Engineer: The target is a POTRA domain of Haemophilus influenzae outer membrane protein assembly factor BamA: YDLRSARIIGNLGGMSAELEPLLSALHLNDTFRRSDIADVENAIKAKLGERGYGSATVNSVPDFDDANKTLAITLVVDAG

The starting 80-residue minibinder is: SNKERLKRRIIRKVIELLKDYFNEQQLKEIERKLQEHARTPPEVYAIVFLALKKQGVNSEDTQEILFDISEFFRELRKEQ

Backbone model:
Amino acid sequence: YDLRSARIIGNLGGMSAELEPLLSALHLNDTFRRSDIADVENAIKAKLGERGYGSATVNSVPDFDDANKTLAITLVVDAG
Amino acid sequence: SNKERLKRRIIRKVIELLKDYFNEQQLKEIERKLQEHARTPPEVYAIVFLALKKQGVNSEDTQEILFDISEFFRELRKEQ
Repeated sequence: YDLRSARIIGNLGGMSAELEPLLSALHLNDTFRRSDIADVENAIKAKLGERGYGSATVNSVPDFDDANKTLAITLVVDAG
Repeated sequence: SNKERLKRRIIRKVIELLKDYFNEQQLKEIERKLQEHARTPPEVYAIVFLALKKQGVNSEDTQEILFDISEFFRELRKEQ
């Protein structure tokens, strides 16, 4: 399955501008890799931790399109 | 229309998944927000995430609910 899109939602602790660039590590229109999402999730947690959000959570929600063999990822963030 | 029927099915499924966490009045407010503002899967996730966060639902249960919604979307896509 190819990664069609990715986006961040939720409680970002006012850090949308610092977190959005972290999505650039994903390879859109290319084979989806779970390791890429895990790396972005960890990068989001690390960035929030630098700003005092040490208990932040990040969850990924996949939306599969089986006809086109693509998926969209929504990263749900809770800074805490 | 077909879009209106699909939206009603989505809202019914979401409300069913949320029943154990909210009272009847809270569920009606969530339903209203879904009807008025949810046009895409991420918008559904944002509305549901915010409601569960305000209610104090933990991240594991929240993640499970969001994944169940995403699997329902996947089922709907297969019907087309």

Where do they meet?

Analyst: All structures and binding outcomes here are computed, not measured. Binder helices 3 and 4 lie against the target's strands, covering its hydrophobic Val61, Pro62 and Val76. Basic binder side chains pair with target Asp63, Asp66 and Asp78.

Engineer: The first round puts glutamate in place of binder Lys3, lysine in place of Pro41 and tryptophan in place of Phe67. Lys3 has no steady partner, Pro41 grazes target Asp63, and Phe67 rests on target Pro62. What happens?

Analyst: The set is predicted to be tolerated, so the start remains the incumbent, the best design so far and the base for each round. Trp67 hydrogen-bonds to the target's Ser60 backbone and Lys41 meets its Asp63, but lost salt bridges elsewhere may offset this.

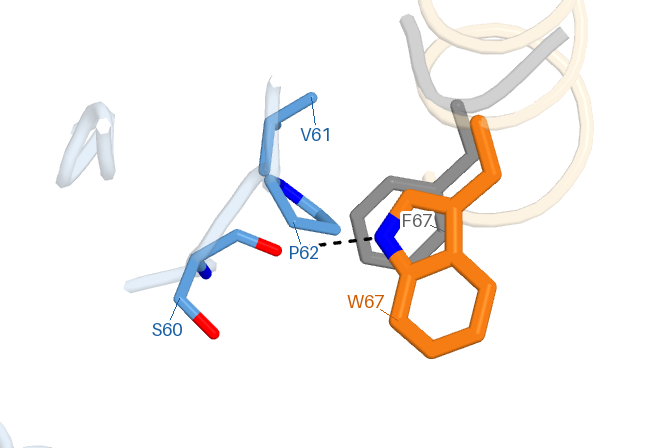
Tryptophan in place of Phe67, with the old side chain gray, the new orange, and target Ser60, Val61 and Pro62 blue. Each close-up shows one of several predicted models, with close polar atoms joined by dashes; the text goes by what most predictions agree on, which may be fewer bonds.

Engineer: And asparagine in place of Ser59, which brushes target Thr57 and Asn59?

Analyst: Predicted affinity is about the same. The asparagine hydrogen-bonds to target Thr57, perhaps balanced by packing lost elsewhere.

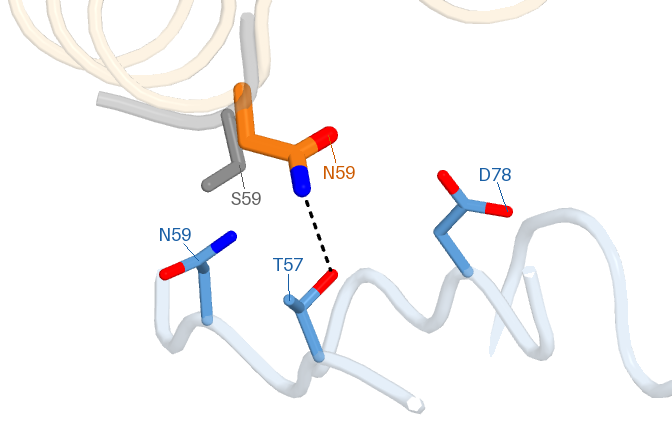
Asparagine in place of Ser59, with target Thr57 and Asn59.

Engineer: Next come methionine in place of Leu66, arginine in place of Phe73 and phenylalanine in place of Arg74. The originals respectively touch target Val61, graze Asp63 and pair with Asp66.

Analyst: Predicted affinity decreases sharply. Met66 keeps its contact and Arg73 takes over binder Arg77's salt bridge to target Asp63. Phe74 cannot pair with target Asp66, a likely cost.

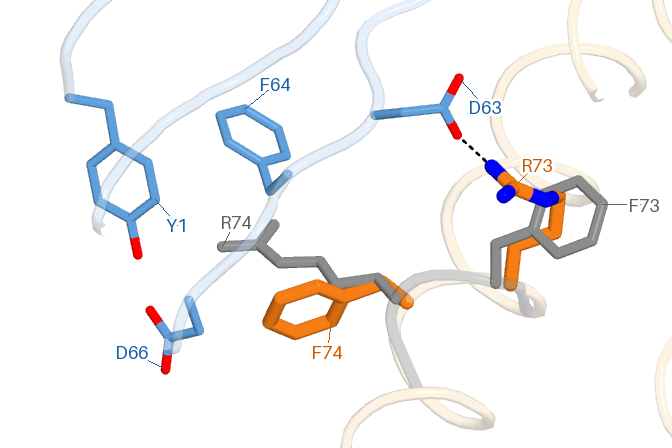
Phenylalanine in place of Arg74 and arginine in place of Phe73, with target Asp63, Phe64 and Asp66.

Engineer: What about leucine in place of Tyr45, which lies against target Val61, Asp63 and Thr74 and hydrogen-bonds to that aspartate?

Analyst: This edit alone is predicted to be very damaging. Leucine reaches only target Val61, suggesting that the ring's breadth and its hydroxyl matter.

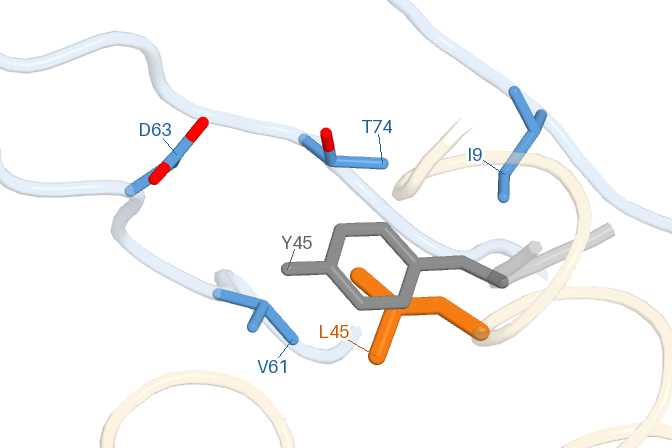
Leucine in place of Tyr45, with target Val61, Asp63 and Thr74.

Engineer: Asparagine in place of Phe49, isoleucine in place of Arg74 and arginine in place of Lys78? Phe49 covers target Val76 and Asp78, and the others pair with its Asp66.

Analyst: The design is predicted to bind far more weakly, with no reliable pose. Losing both hydrophobic cover and a charge pair may contribute.

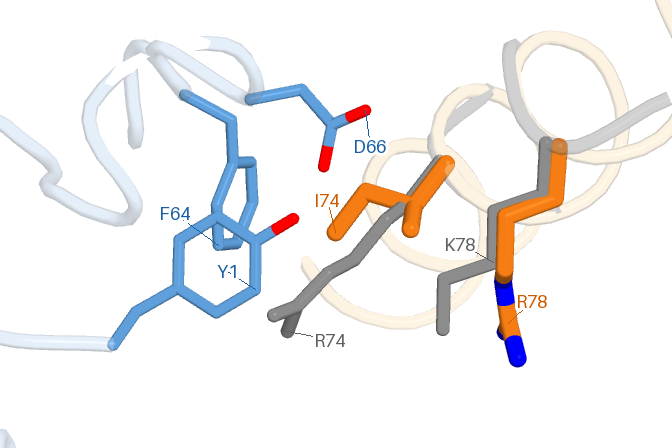
Isoleucine in place of Arg74 and arginine in place of Lys78, overlaid, with target Phe64 and Asp66.

Engineer: Consider tyrosine in place of Pro42, lysine in place of Phe73 and threonine in place of Arg77. Pro42 touches target Arg7, Phe73 skims target Asp63, and Arg77 holds that aspartate and the target's Phe64 backbone.

Analyst: Predicted affinity hardly moves. Tyr42 hydrogen-bonds to target Arg7. Thr77 has no steady contact, but Lys73 pairs with target Asp63, plausibly compensating.

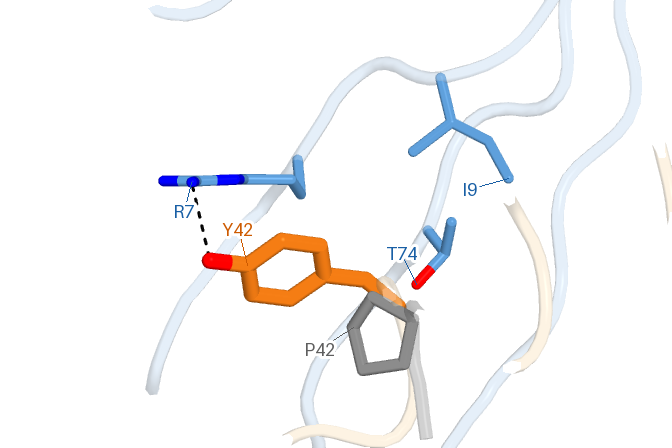
Tyrosine in place of Pro42, with target Arg7 and Ile9.

Engineer: Histidine in place of both Lys53 and Ser59, with asparagine in place of Arg74? The basic residues pair with target Asp78 and Asp66, while Ser59 hardly reaches target Thr57 and Asn59.

Analyst: These are predicted to weaken binding greatly. The histidines hydrogen-bond to target Asp78 and Asn59, but Asn74 makes little contact. Hydrogen bonds apparently cannot replace the lost salt bridges.

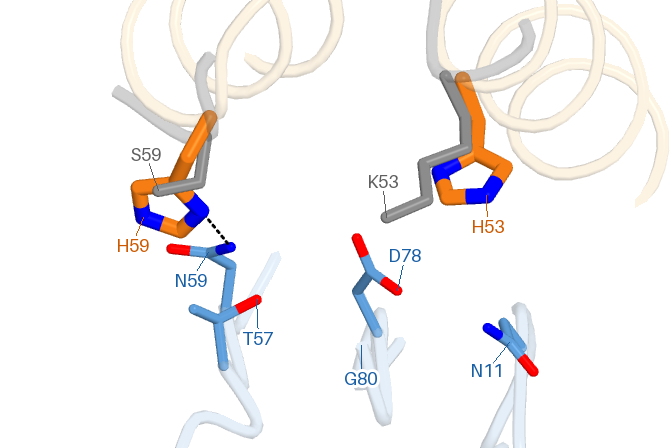
Histidine in place of Ser59 and Lys53, with target Thr57, Asn59 and Asp78.

Engineer: How does tryptophan in place of Phe67, over target Pro62, fare alone?

Analyst: It is predicted to be tolerated, without gain. The indole adds contact with the target's Val61 and a bond to its Ser60 backbone, so the contacts leave the flat result unexplained.

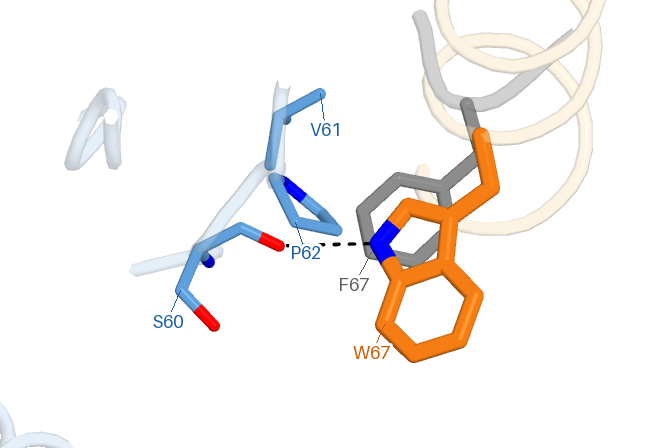
Tryptophan in place of Phe67, with target Ser60, Val61 and Pro62.

Engineer: Serine in place of Pro42, tryptophan in place of Tyr45 and tyrosine in place of Phe73? Pro42 meets target Arg7, and Tyr45 bonds to target Asp63, which Phe73 grazes.

Analyst: Predicted affinity is much lower, and the placement is uncertain. Tryptophan may fit the tyrosine's site poorly, though that edit is not isolated.

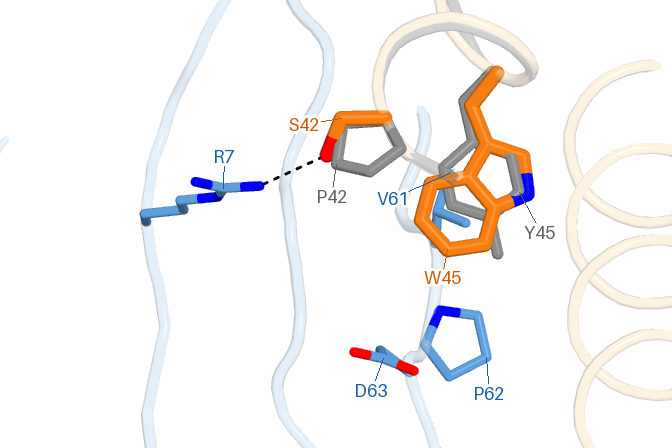
Tryptophan in place of Tyr45 and serine in place of Pro42, overlaid, with target Arg7 and Asp63.

Engineer: Now lysine in place of Pro41, tyrosine in place of Pro42 and asparagine in place of Ser70. The prolines sit by target Asp63 and Arg7, and Ser70 hydrogen-bonds to the target's Pro62 backbone.

Analyst: The combination is predicted to be highly damaging, leaving no dependable pose. Both proline edits appear in tolerated sets, so suspicion falls on Asn70.

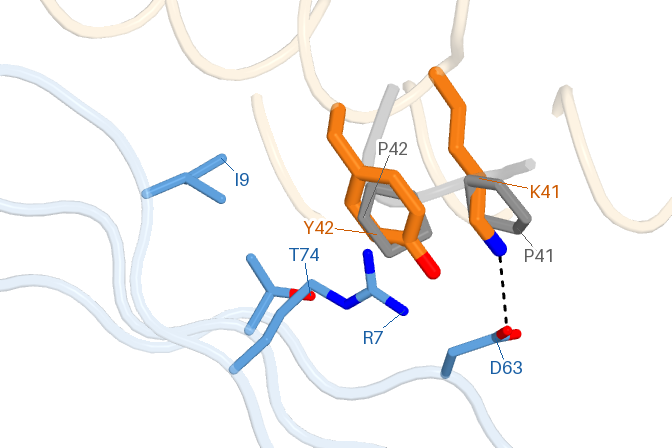
Tyrosine in place of Pro42 and lysine in place of Pro41, with target Arg7 and Asp63.

Engineer: Leucine in place of Lys53, lysine in place of Leu66 and tyrosine in place of Arg74? The old partners include target Asp78, Val61 and Asp66, respectively.

Analyst: Predicted affinity decreases steeply, and the pose is unresolved. Removing salt bridges while putting charge against a hydrophobic patch is probably costly.

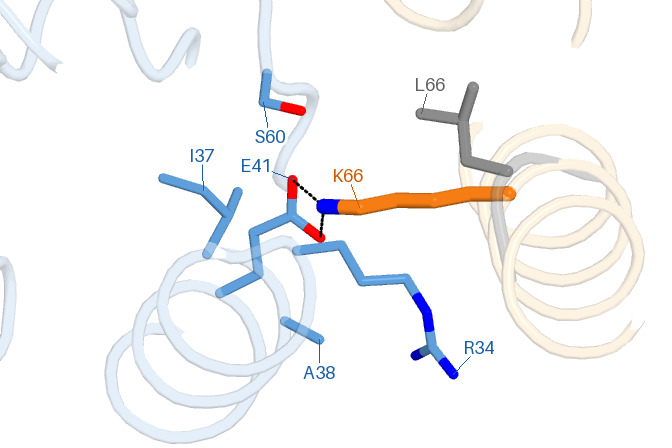
Lysine in place of Leu66, overlaid, with target Arg34, Ile37 and Glu41.

Engineer: What of tyrosine in place of Gln63, lysine in place of Ser70 and methionine in place of Arg77? The originals engage target Asn59, Pro62, and Asp63 with Phe64.

Analyst: They are predicted to weaken binding severely. No new contacts can be trusted, but lysine may be too long for the serine's site.

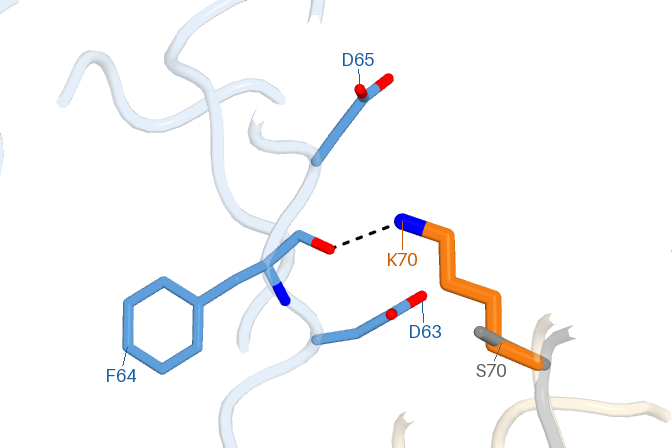
Lysine in place of Ser70, overlaid, with target Asp63, Phe64 and Asp65.

Engineer: Isoleucine in place of Pro41, tryptophan in place of Ser70 and threonine in place of Arg77? Pro41 skims target Asp63, and the others bond to the target's backbone.

Analyst: Predicted affinity is far lower, without a settled pose. Thr77 appears in a tolerated set, so crowding by Trp70 seems a likelier cause.

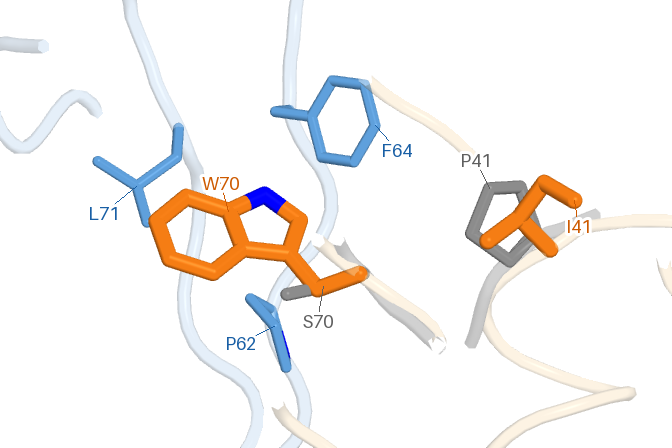
Tryptophan in place of Ser70 and isoleucine in place of Pro41, overlaid, with target Pro62 and Phe64.

Engineer: Take valine in place of Tyr45, arginine in place of Ala46 and tyrosine in place of Arg74. The originals respectively bond to target Asp63, brush Ile9 and pair with Asp66.

Analyst: This design is predicted to bind much more weakly and cannot be placed reliably, perhaps because two apparent anchors go at once.

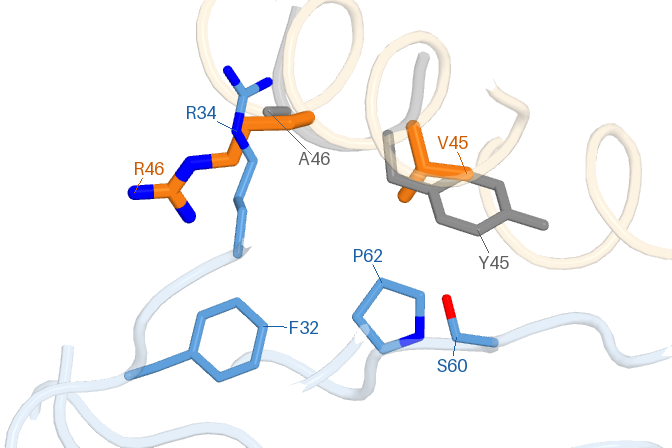
Valine in place of Tyr45 and arginine in place of Ala46, overlaid, with target Phe32, Arg34 and Pro62.

Engineer: Histidine in place of Gln63, glutamine in place of Phe67 and tyrosine in place of Ser70? Gln63 touches target Asn59, and the others its Pro62.

Analyst: The edits are predicted to be strongly damaging, with the pose in doubt. Every Ser70 replacement is larger, suggesting little room there, though none comes alone.

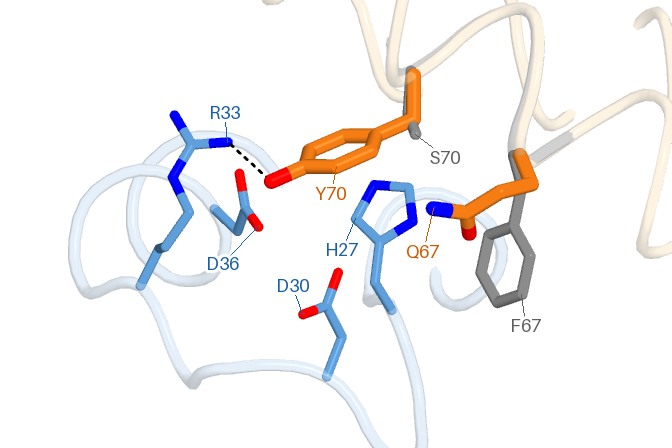
Tyrosine in place of Ser70 and glutamine in place of Phe67, overlaid, with target His27, Asp30 and Arg33.

Engineer: Phenylalanine in place of Leu50, asparagine in place of Ser59 and tyrosine in place of Phe73? Leu50 lacks a steady partner, Ser59 brushes target Thr57 and Asn59, and Phe73 grazes target Asp63.

Analyst: Predicted affinity increases, and all three enter the incumbent. Phe50 reaches target Gly10, binder Asn59 hydrogen-bonds to target Asn59, and Tyr73 stays peripheral. The asparagine alone is neutral, so the added packing or the combination may be responsible.

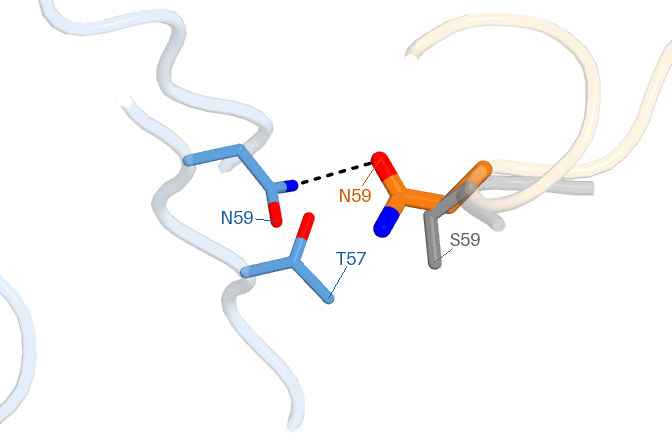
Asparagine in place of Ser59, with target Thr57 and Asn59.

Engineer: And valine in place of Phe49, which now covers target Gly10, Val76 and Asp78?

Analyst: It is predicted to be slightly advantageous and is kept. Valine touches only target Val76, and Phe50 loses target Gly10, so the contacts do not readily explain the gain.

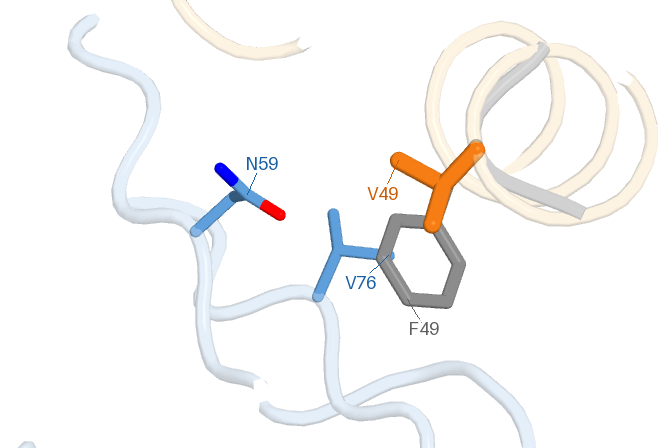
Valine in place of Phe49, overlaid, with target Asn59 and Val76.

Engineer: Aspartate in place of Glu43, arginine in place of Lys53 and leucine in place of Phe67? In this incumbent, Glu43 grazes target Ile9, Lys53 only skims target Thr57 and Asp78, and Phe67 has no steady contact.

Analyst: Together they are predicted to strengthen binding slightly, and all carry forward. Arg53 pairs with target Asp78 and hydrogen-bonds to the target's Thr57 and its Ser55 and Asp78 backbones. Leu67 meets target Pro62, Phe50 regains contact, and Asp43 has no steady partner. Arginine's reach and multiple donors plausibly help.

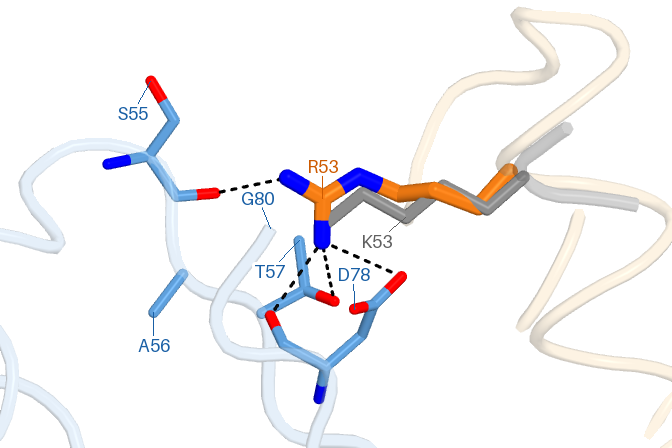
Arginine in place of Lys53, with target Ser55, Thr57 and Asp78.

Engineer: Histidine in place of Pro41, serine in place of binder Asn59 and tyrosine in place of Arg74? The originals respectively graze target Asp63, engage its Thr57 and Asn59, and hold its Phe64 and Asp66.

Analyst: Predicted affinity decreases greatly. Each new residue forms a hydrogen bond, including Tyr74 to target Asp66, but arginine's salt bridge is gone, again suggesting that charge matters there.

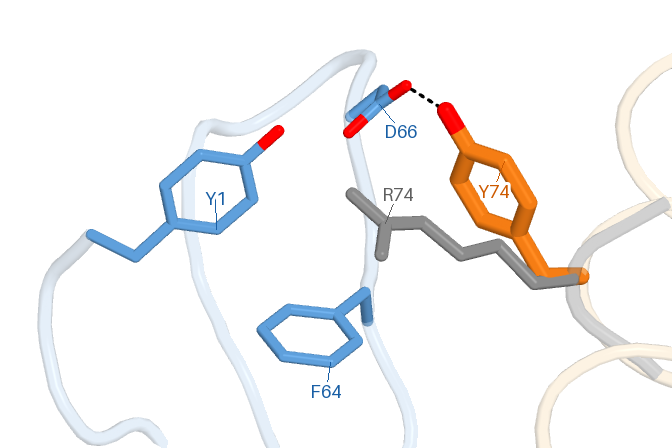
Tyrosine in place of Arg74, with target Phe64 and Asp66.

Engineer: Which design is best overall?

Analyst: The incumbent carrying Asp43, Val49, Phe50, Arg53, Asn59, Leu67 and Tyr73, which is predicted to bind far more tightly than the start: SNKERLKRRIIRKVIELLKDYFNEQQLKEIERKLQEHARTPPDVYAIVVFALRKQGVNNEDTQEILLDISEFYRELRKEQ

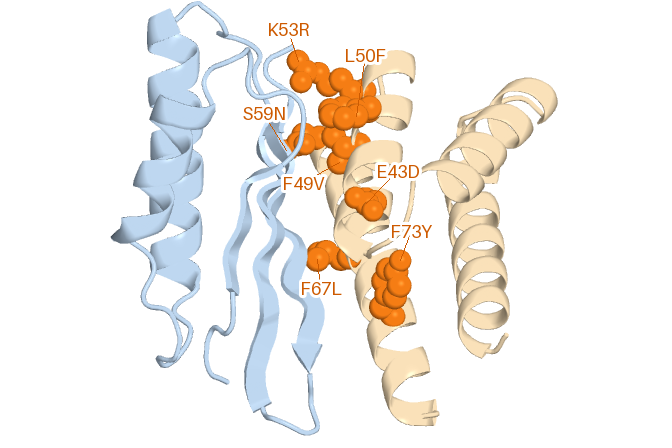
The final complex, with the target pale blue, the binder pale orange and the changed side chains as orange spheres.

Engineer: What does this target want from a binder?

Analyst: The predictions favor binder Tyr45 against target Val61, Asp63 and Thr74, the clearest requirement. Grouped edits also point to small Ser70 at the target's Pro62 backbone, and to positive Arg74 and Arg53 by target Asp66 and Asp78. Hydrophobic side chains at binder positions 49, 50, 66 and 67 supply packing, with no need for a ring at 49 or 67, while amides at 59 and 63 hydrogen-bond to target Asn59. The predictions argue against replacing binder Tyr45, enlarging Ser70 or removing Arg74's charge, even when new contacts appear.